An antibody Fv against a DUF2158 domain-containing protein

The target, from Pseudomonadota: MGIRENFKVGSKVVLNSGGPVMTVKSVESTPLSVRYWCQWFAGKKLEQGQFPQDSLEPVPEAGE

The starting Fv: VH: QVQLVQSGAEVKKPGSSVKVSCKSSGGSIGNVVISWVRQAPGQGLDWMGGIIPGSDNIAYAQKFQGRVTISADIFSNTAYMELNSLTSEDTAVYFCARLELGPSGEVSYVWGQGTTVTVSS VL: QSALTQPPAVSGTPGQRVTISCSGSDSNIGDNSVNWYQQFPGTAPKLLIYSNNKRPSVVPDRFSGSKSGTSASLAISGLQSEDEAEYYCAAVDDSLQDEVFGGGTQLTVL

This is the structural model for those sequences.
Amino acid sequence: MGIRENFKVGSKVVLNSGGPVMTVKSVESTPLSVRYWCQWFAGKKLEQGQFPQDSLEPVPEAGE
Amino acid sequence: QVQLVQSGAEVKKPGSSVKVSCKSSGGSIGNVVISWVRQAPGQGLDWMGGIIPGSDNIAYAQKFQGRVTISADIFSNTAYMELNSLTSEDTAVYFCARLELGPSGEVSYVWGQGTTVTVSS
Amino acid sequence: QSALTQPPAVSGTPGQRVTISCSGSDSNIGDNSVNWYQQFPGTAPKLLIYSNNKRPSVVPDRFSGSKSGTSASLAISGLQSEDEAEYYCAAVDDSLQDEVFGGGTQLTVL
């Protein structure tokens, strides 16, 4: 079962469980898994973390 | 610091099999990718496959499908690669590698020292 | 027969900037991130560049990577004698469901 990169550096993503919009900083790919290092603001504080691909969804584009 | 220590060099006859071990000291292997890569003398790198030991997630390169078995034992923190039906073309150094996450989100692979397998009659 | 094509050799003199090309297809470099590895004789490969253009902290900033379309490039500025090594590009290939490597490029520092 193959894995492909769903997002690129600069993509906006959100956790499947909700929470803040995050920006993809880097992508770590293997044939078995894809992980993303993401950044986001919690108030004025810049936070970062690494997330498996299956925990992330794209942020819907507004269309306007 | 995470280190990967592989089993020692082996000399094998054609038609036999070899099983190489890769023990991780520090850091559990349960939720990381362990990859296997080989390099024949004077040649490039050739991905063989990989495993995420804590899940039922194993992948094999098309070139080795049917001849290679990759496994792991989380209790001993050790991954294994077994290659069957050896020929002289399987003479190579076999490496394992795992992804290491640094404190500022930097990424590196931690590589084992390599295991030389020589297949000769 | 590598899915990714690299020149077999490049050379430069100390202080120069050299580049190493890596040509692939839509199913590998086009769709997926490129890593670069450095390998000295008799040692394991070492990750040099990941996510197309990111460096691990231990890698000097004179190493840089880039990607355009289905091609990637590693650049080394301020070339030093210690840079003499073999360099490999790598990416996941969606069609094969494998990680694929370039054939390697031997860098000689003259």

The site spans the target's N-terminal loop, the strand from K25 to T30, the loop at P31 and L32, and neighbouring strands. The starting light chain meets R4 and E5, the heavy chain surrounds L32, and both touch T30 and P31.

Binder residues carry H: for heavy or L: for light, numbered sequentially along each chain, and target residues have no prefix. All structures and effects here are computed by prediction rather than measured. Each step is compared with the baseline, the best design so far.

1. What does L:V92I do in CDR-L3? It is predicted to be severely damaging. The valine rests against S29, T30 and P31, whereas the isoleucine variant has no reliable pose. Only one carbon is added, which suggests a very snug fit.

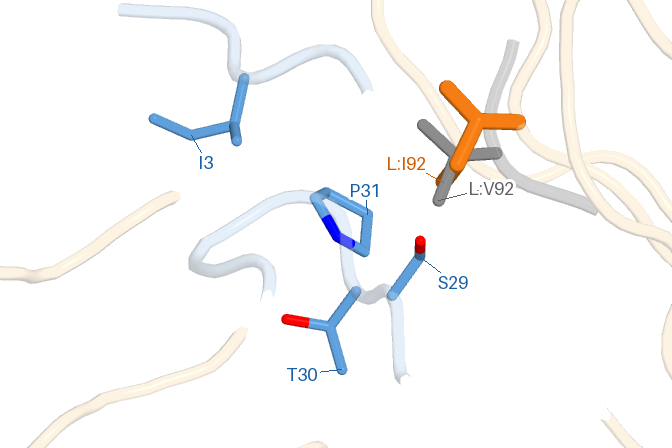
L:V92I overlaid on the baseline pose near S29, T30 and P31, with the old side chain gray, the new one orange and target residues blue. Dashes in these pictures mark polar contacts in a single prediction; the text goes by what most predictions agree on, which may be fewer bonds.

2. How do H:I51L, H:N57R and H:G105A fare together? The variant is predicted to bind worse. H:N57 hydrogen-bonds to the L32 backbone, while H:I51 only grazes L32 and H:G105 grazes W37. The long arginine may forfeit that bond, but the pose becomes uncertain and no single change can be blamed.

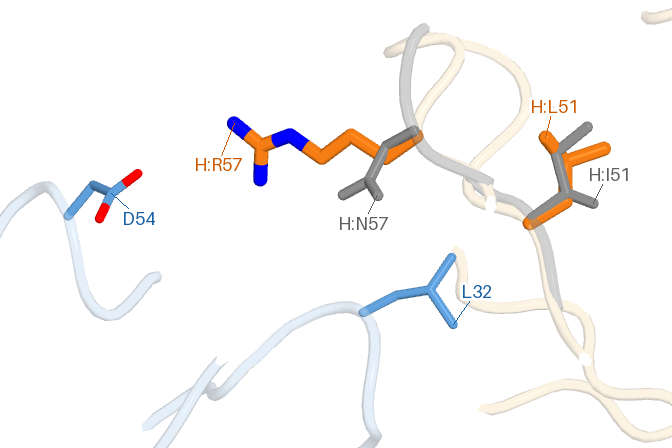
H:N57R and H:I51L overlaid on the baseline pose near L32 and D54.

3. What about H:N57Y alone? This is predicted to be damaging, and no trustworthy pose emerges. Asparagine's short amide suits the L32 backbone, and a bulky ring probably cannot offer a hydrogen bond from the same spot.

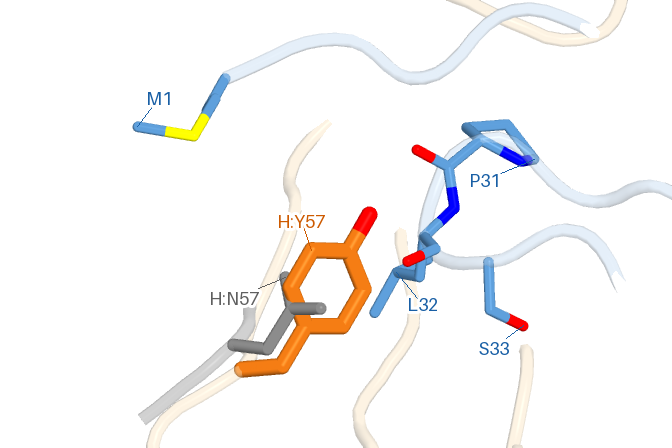
H:N57Y overlaid on the baseline pose near P31, L32 and S33.

4. What follows from H:G50R, H:S104L and L:N32K? Predicted binding is far worse. In the baseline, H:G50 brushes L32, H:S104 brushes K25 and Q48, and L:N32 lies against E5. A lysine near acidic E5 looks attractive, but all three side chains grow, and crowding may explain why the complex cannot be placed reliably.

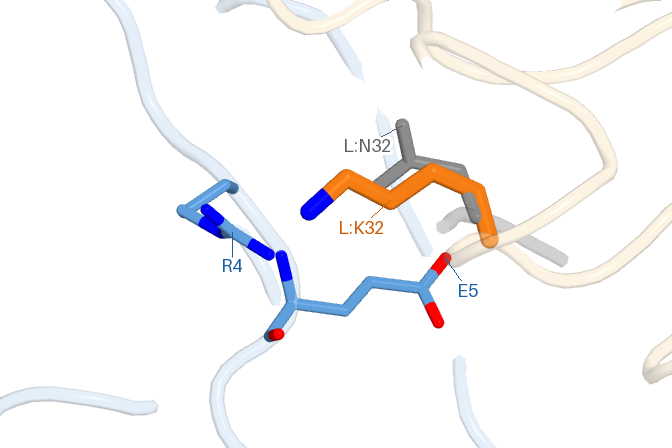
L:N32K overlaid on the baseline pose near R4 and E5.

5. Where do H:V107I, L:S33P and L:D98E lead? They are predicted to be damaging, leaving the pose unsettled. H:V107 lies against E28, L:D98 skims P31, and L:S33 hydrogen-bonds to E5 through both backbone and side chain. Proline has neither a backbone NH nor a hydroxyl, making it a plausible but unproven culprit.

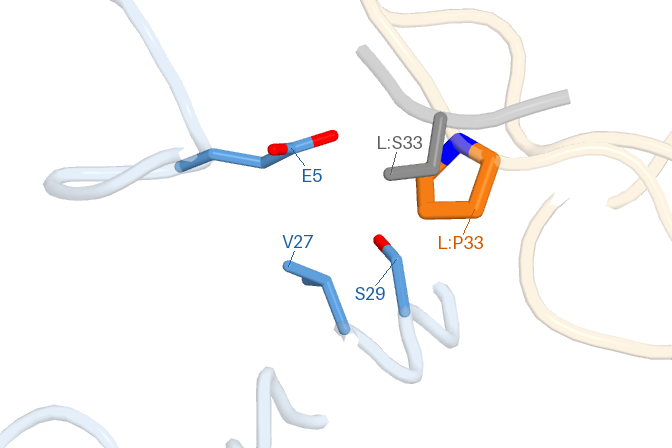
L:S33P with E5, V27 and S29.

6. How does the Fv respond to H:I52L, L:K54Y and L:V92F? It is predicted to bind much worse. The original residues contact L32, S26 and the S29 to P31 stretch, respectively, and the variant finds no dependable arrangement. Crowding by L:F92 would agree with step 1, though the other changes may contribute.

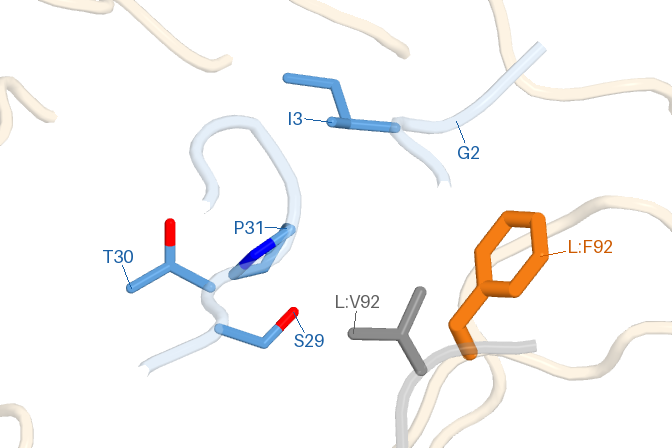
L:V92F with S29, T30 and P31.

7. What does H:L99F do in CDR-H3? It is predicted to be tolerated, with about the same result as the baseline. Leucine scarcely reaches E28, while the ring packs against it. Elsewhere, H:V107 loses E28, the H:N31 backbone gains a hydrogen bond to R35, and L:K54 trades S26 for V9. Gains and losses seem to cancel, and the change is not kept.

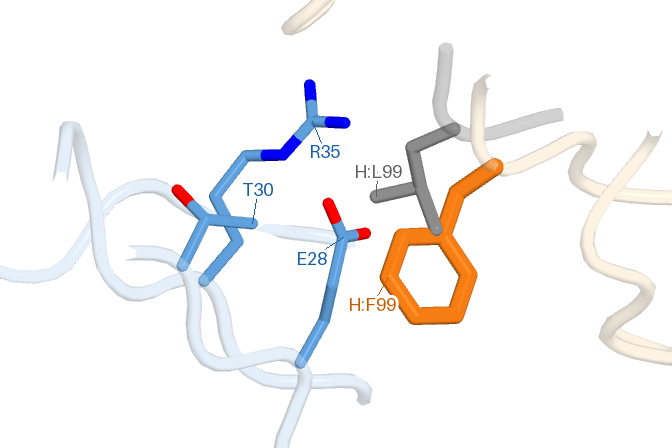
H:L99F with E28, T30 and R35.

8. What comes of H:A59I, H:G105I and L:S51N? The set is predicted to bind worse. Beforehand, H:A59 sits against L32, H:G105 grazes W37, and L:S51 touches S26 and hydrogen-bonds to the V27 backbone. The two isoleucines add considerable bulk, but without a credible pose the three effects cannot be separated.

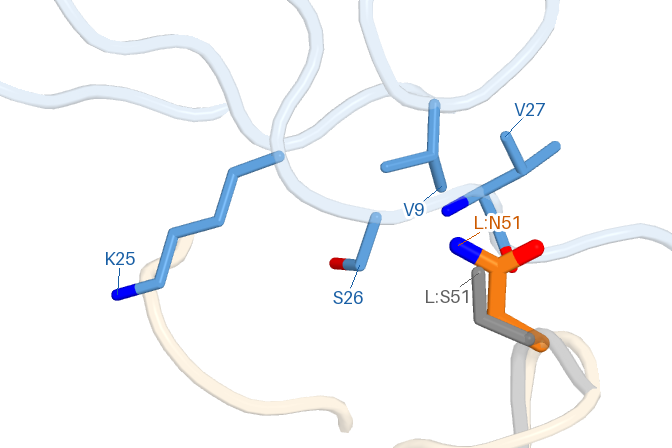
L:S51N overlaid on the baseline pose near V9, S26 and V27.

9. How does L:V92L fare? The change is predicted to be strongly damaging, and the packing against S29, T30 and P31 gives way to an uncertain pose. Leucine branches differently from isoleucine yet does similarly badly, so size seems the likely problem.

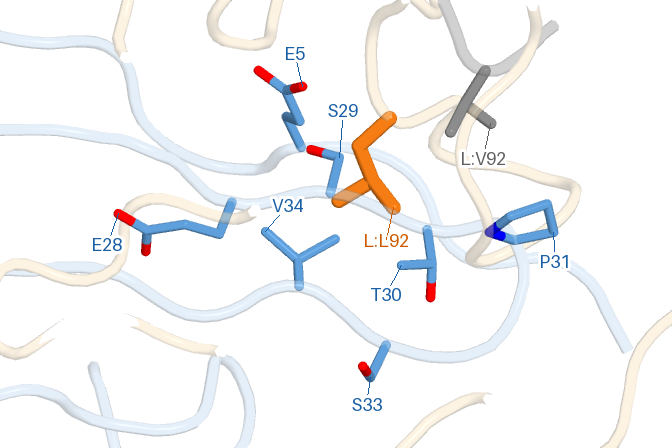
L:V92L overlaid on the baseline pose near S29, T30 and P31.

10. What happens with H:Y109P in CDR-H3? The variant is predicted to bind far worse and has no firm pose. Tyrosine makes only glancing contact with S29 and T30, too little to explain this. Proline might distort the loop, or the ring itself might matter.

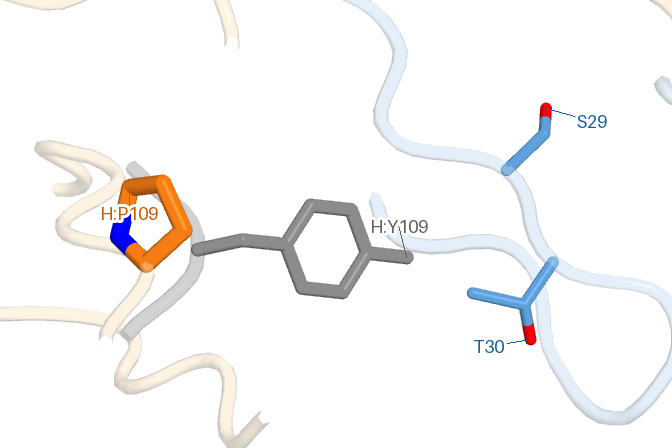
H:Y109P overlaid on the baseline pose near S29 and T30.

11. And H:Y109A? It too is predicted to be severely damaging, again without a settled pose. Alanine lacks proline's backbone constraint, so the missing tyrosine is the common factor. Although the ring only skims S29 and T30, it may brace the binder's own loops.

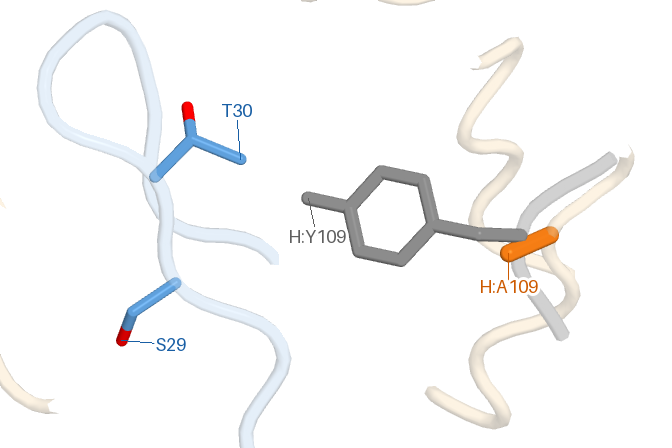
H:Y109A overlaid on the baseline pose near S29 and T30.

12. What do H:I52V, H:S104D and H:G105I bring? Worse binding is predicted. Valine shortens a side chain that covers L32, aspartate adds charge where serine brushes K25 and Q48, and isoleucine adds bulk near W37. The pose is unreliable, so the cause stays open, although every set replacing H:G105 has lost ground.

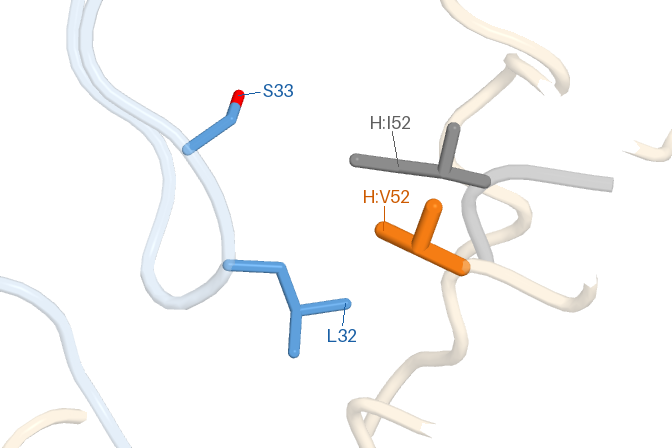
H:I52V with L32 and S33.

13. What is the effect of H:L99Y? It is predicted to be damaging. Leucine's faint contact with E28 gives way to an ill-defined pose. Since phenylalanine is tolerated, the added hydroxyl probably lacks room or a polar partner.

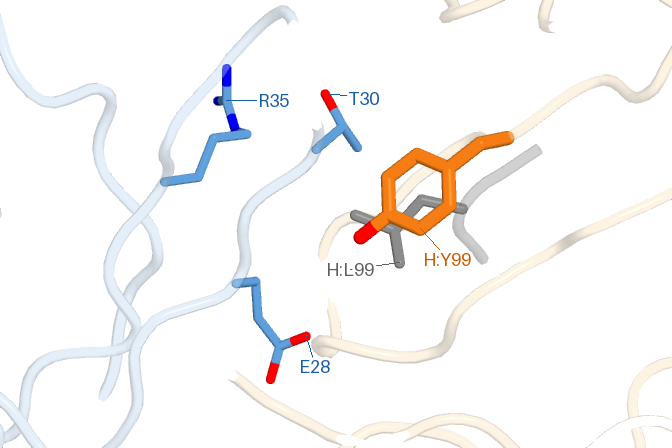
H:L99Y with E28, T30 and R35.

14. How do H:P103S, L:S33T and L:D94W work out? They are predicted to be advantageous, and all three enter the baseline. Where L:D94 only grazed I3 and R4, tryptophan lays its broad ring against M1, G2 and R4, and its backbone hydrogen-bonds to that of G2. L:T33 keeps both bonds to E5 and adds packing on E5 and V27, presumably through its methyl group. H:S103 brushes Q48, where proline had no steady contact, and H:L99 now packs against E28. This step alone cannot divide the credit.

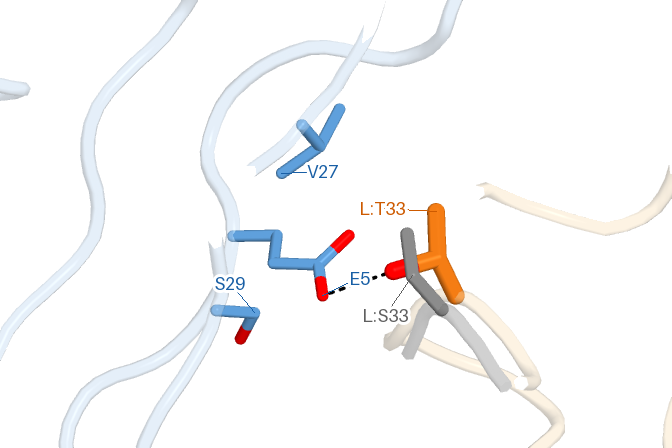
L:S33T with E5, V27 and S29.

15. What if L:W94D restores the aspartate? The design is predicted to bind far worse, so tryptophan stays. Its contacts with M1, G2 and R4 give way to an uncertain pose, even with H:S103 and L:T33 present. This isolates L:W94 as important here, and suggests that broad packing serves better than a negative charge near R4.

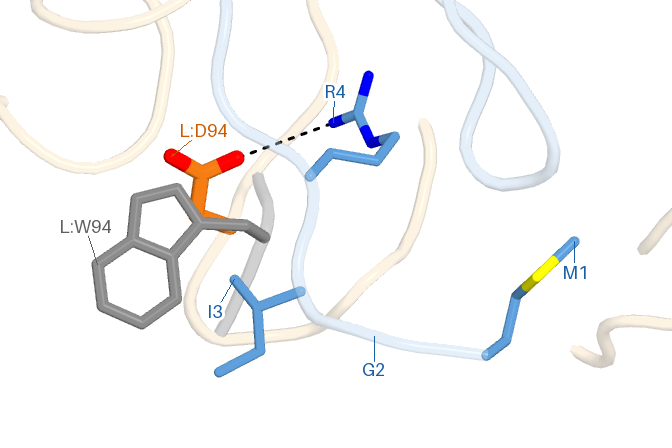
L:W94D with M1, G2, I3 and R4.

16. What does L:S51N do alone in CDR-L2? It is predicted to be highly advantageous and joins the baseline. The longer asparagine keeps the hydrogen bond to the V27 backbone, and packs against V9 and V27 where serine met S26. L:T33 loses V27, but H:L99 gains T30, H:L101 gains E28, and the H:N31 backbone bonds to R35, suggesting that the whole interface settles. The loss in step 8 may therefore reflect the accompanying changes or the earlier baseline.

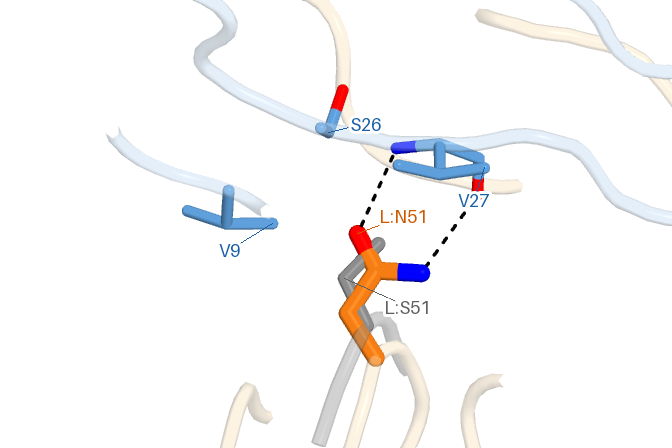
L:S51N with V9, S26 and V27.

17. How does H:L101F fare in CDR-H3? The variant is predicted to bind better and becomes the baseline. Leucine already contacts E28, R35, Y36, W37 and Q50, and phenylalanine keeps these while adding S26 and V27. Its flat ring seems to cover this partly aromatic strand surface more fully.

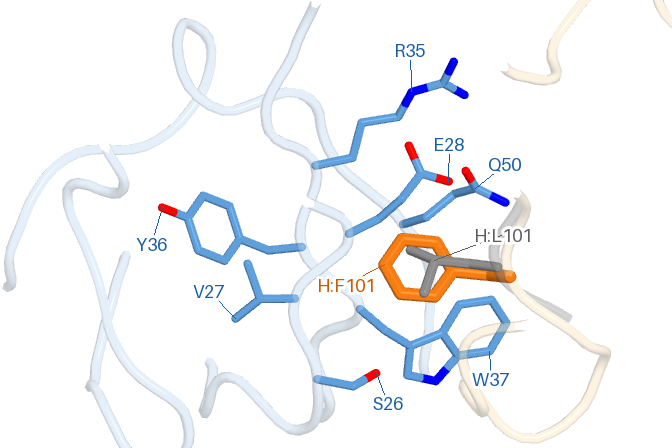
H:L101F with S26, V27, E28, R35, Y36, W37 and Q50.

The best design carries H:L101F, H:P103S, L:S33T, L:S51N and L:D94W, and is predicted to bind far better than the start, with a confidently modelled interface.

Its sequence: VH: QVQLVQSGAEVKKPGSSVKVSCKSSGGSIGNVVISWVRQAPGQGLDWMGGIIPGSDNIAYAQKFQGRVTISADIFSNTAYMELNSLTSEDTAVYFCARLEFGSSGEVSYVWGQGTTVTVSS VL: QSALTQPPAVSGTPGQRVTISCSGSDSNIGDNTVNWYQQFPGTAPKLLIYNNNKRPSVVPDRFSGSKSGTSASLAISGLQSEDEAEYYCAAVDWSLQDEVFGGGTQLTVL

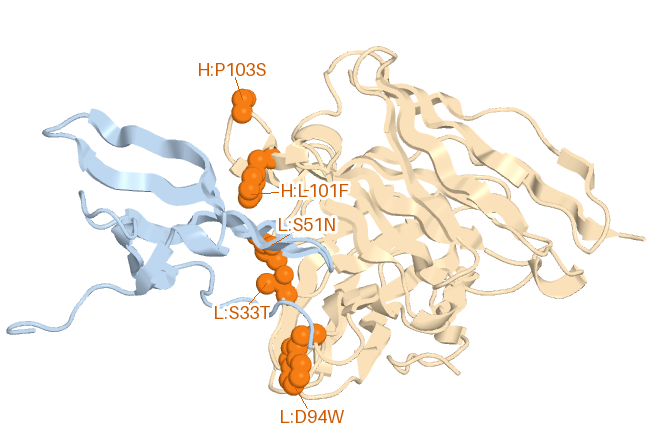
The whole final complex, with the target pale blue, the binder pale orange and side chains that differ from the start as orange spheres.

What does this target want from a binder? The predictions favor aromatic side chains on two patches: L:W94 against the N-terminal loop and H:F101 across the strands around W37. They favor short amides that reach the target's backbone, L:N51 at V27 and H:N57 at L32. The modelled interface also draws on a small hydroxyl residue at L:33 for E5, a salt bridge from L:D31 to R4, and nonpolar packing around L32 from H:W47, H:I52 and H:A59.

The predictions also favor keeping compact L:V92 against S29 to P31, H:Y109 despite its light contact, and leucine or phenylalanine at H:99. They argue against enlarging L:92, removing the H:109 ring, placing tyrosine at H:57 or H:99, and returning L:94 to aspartate. Replacing H:G105 or putting proline at L:33 also looks unfavorable, though those changes appear only in combinations.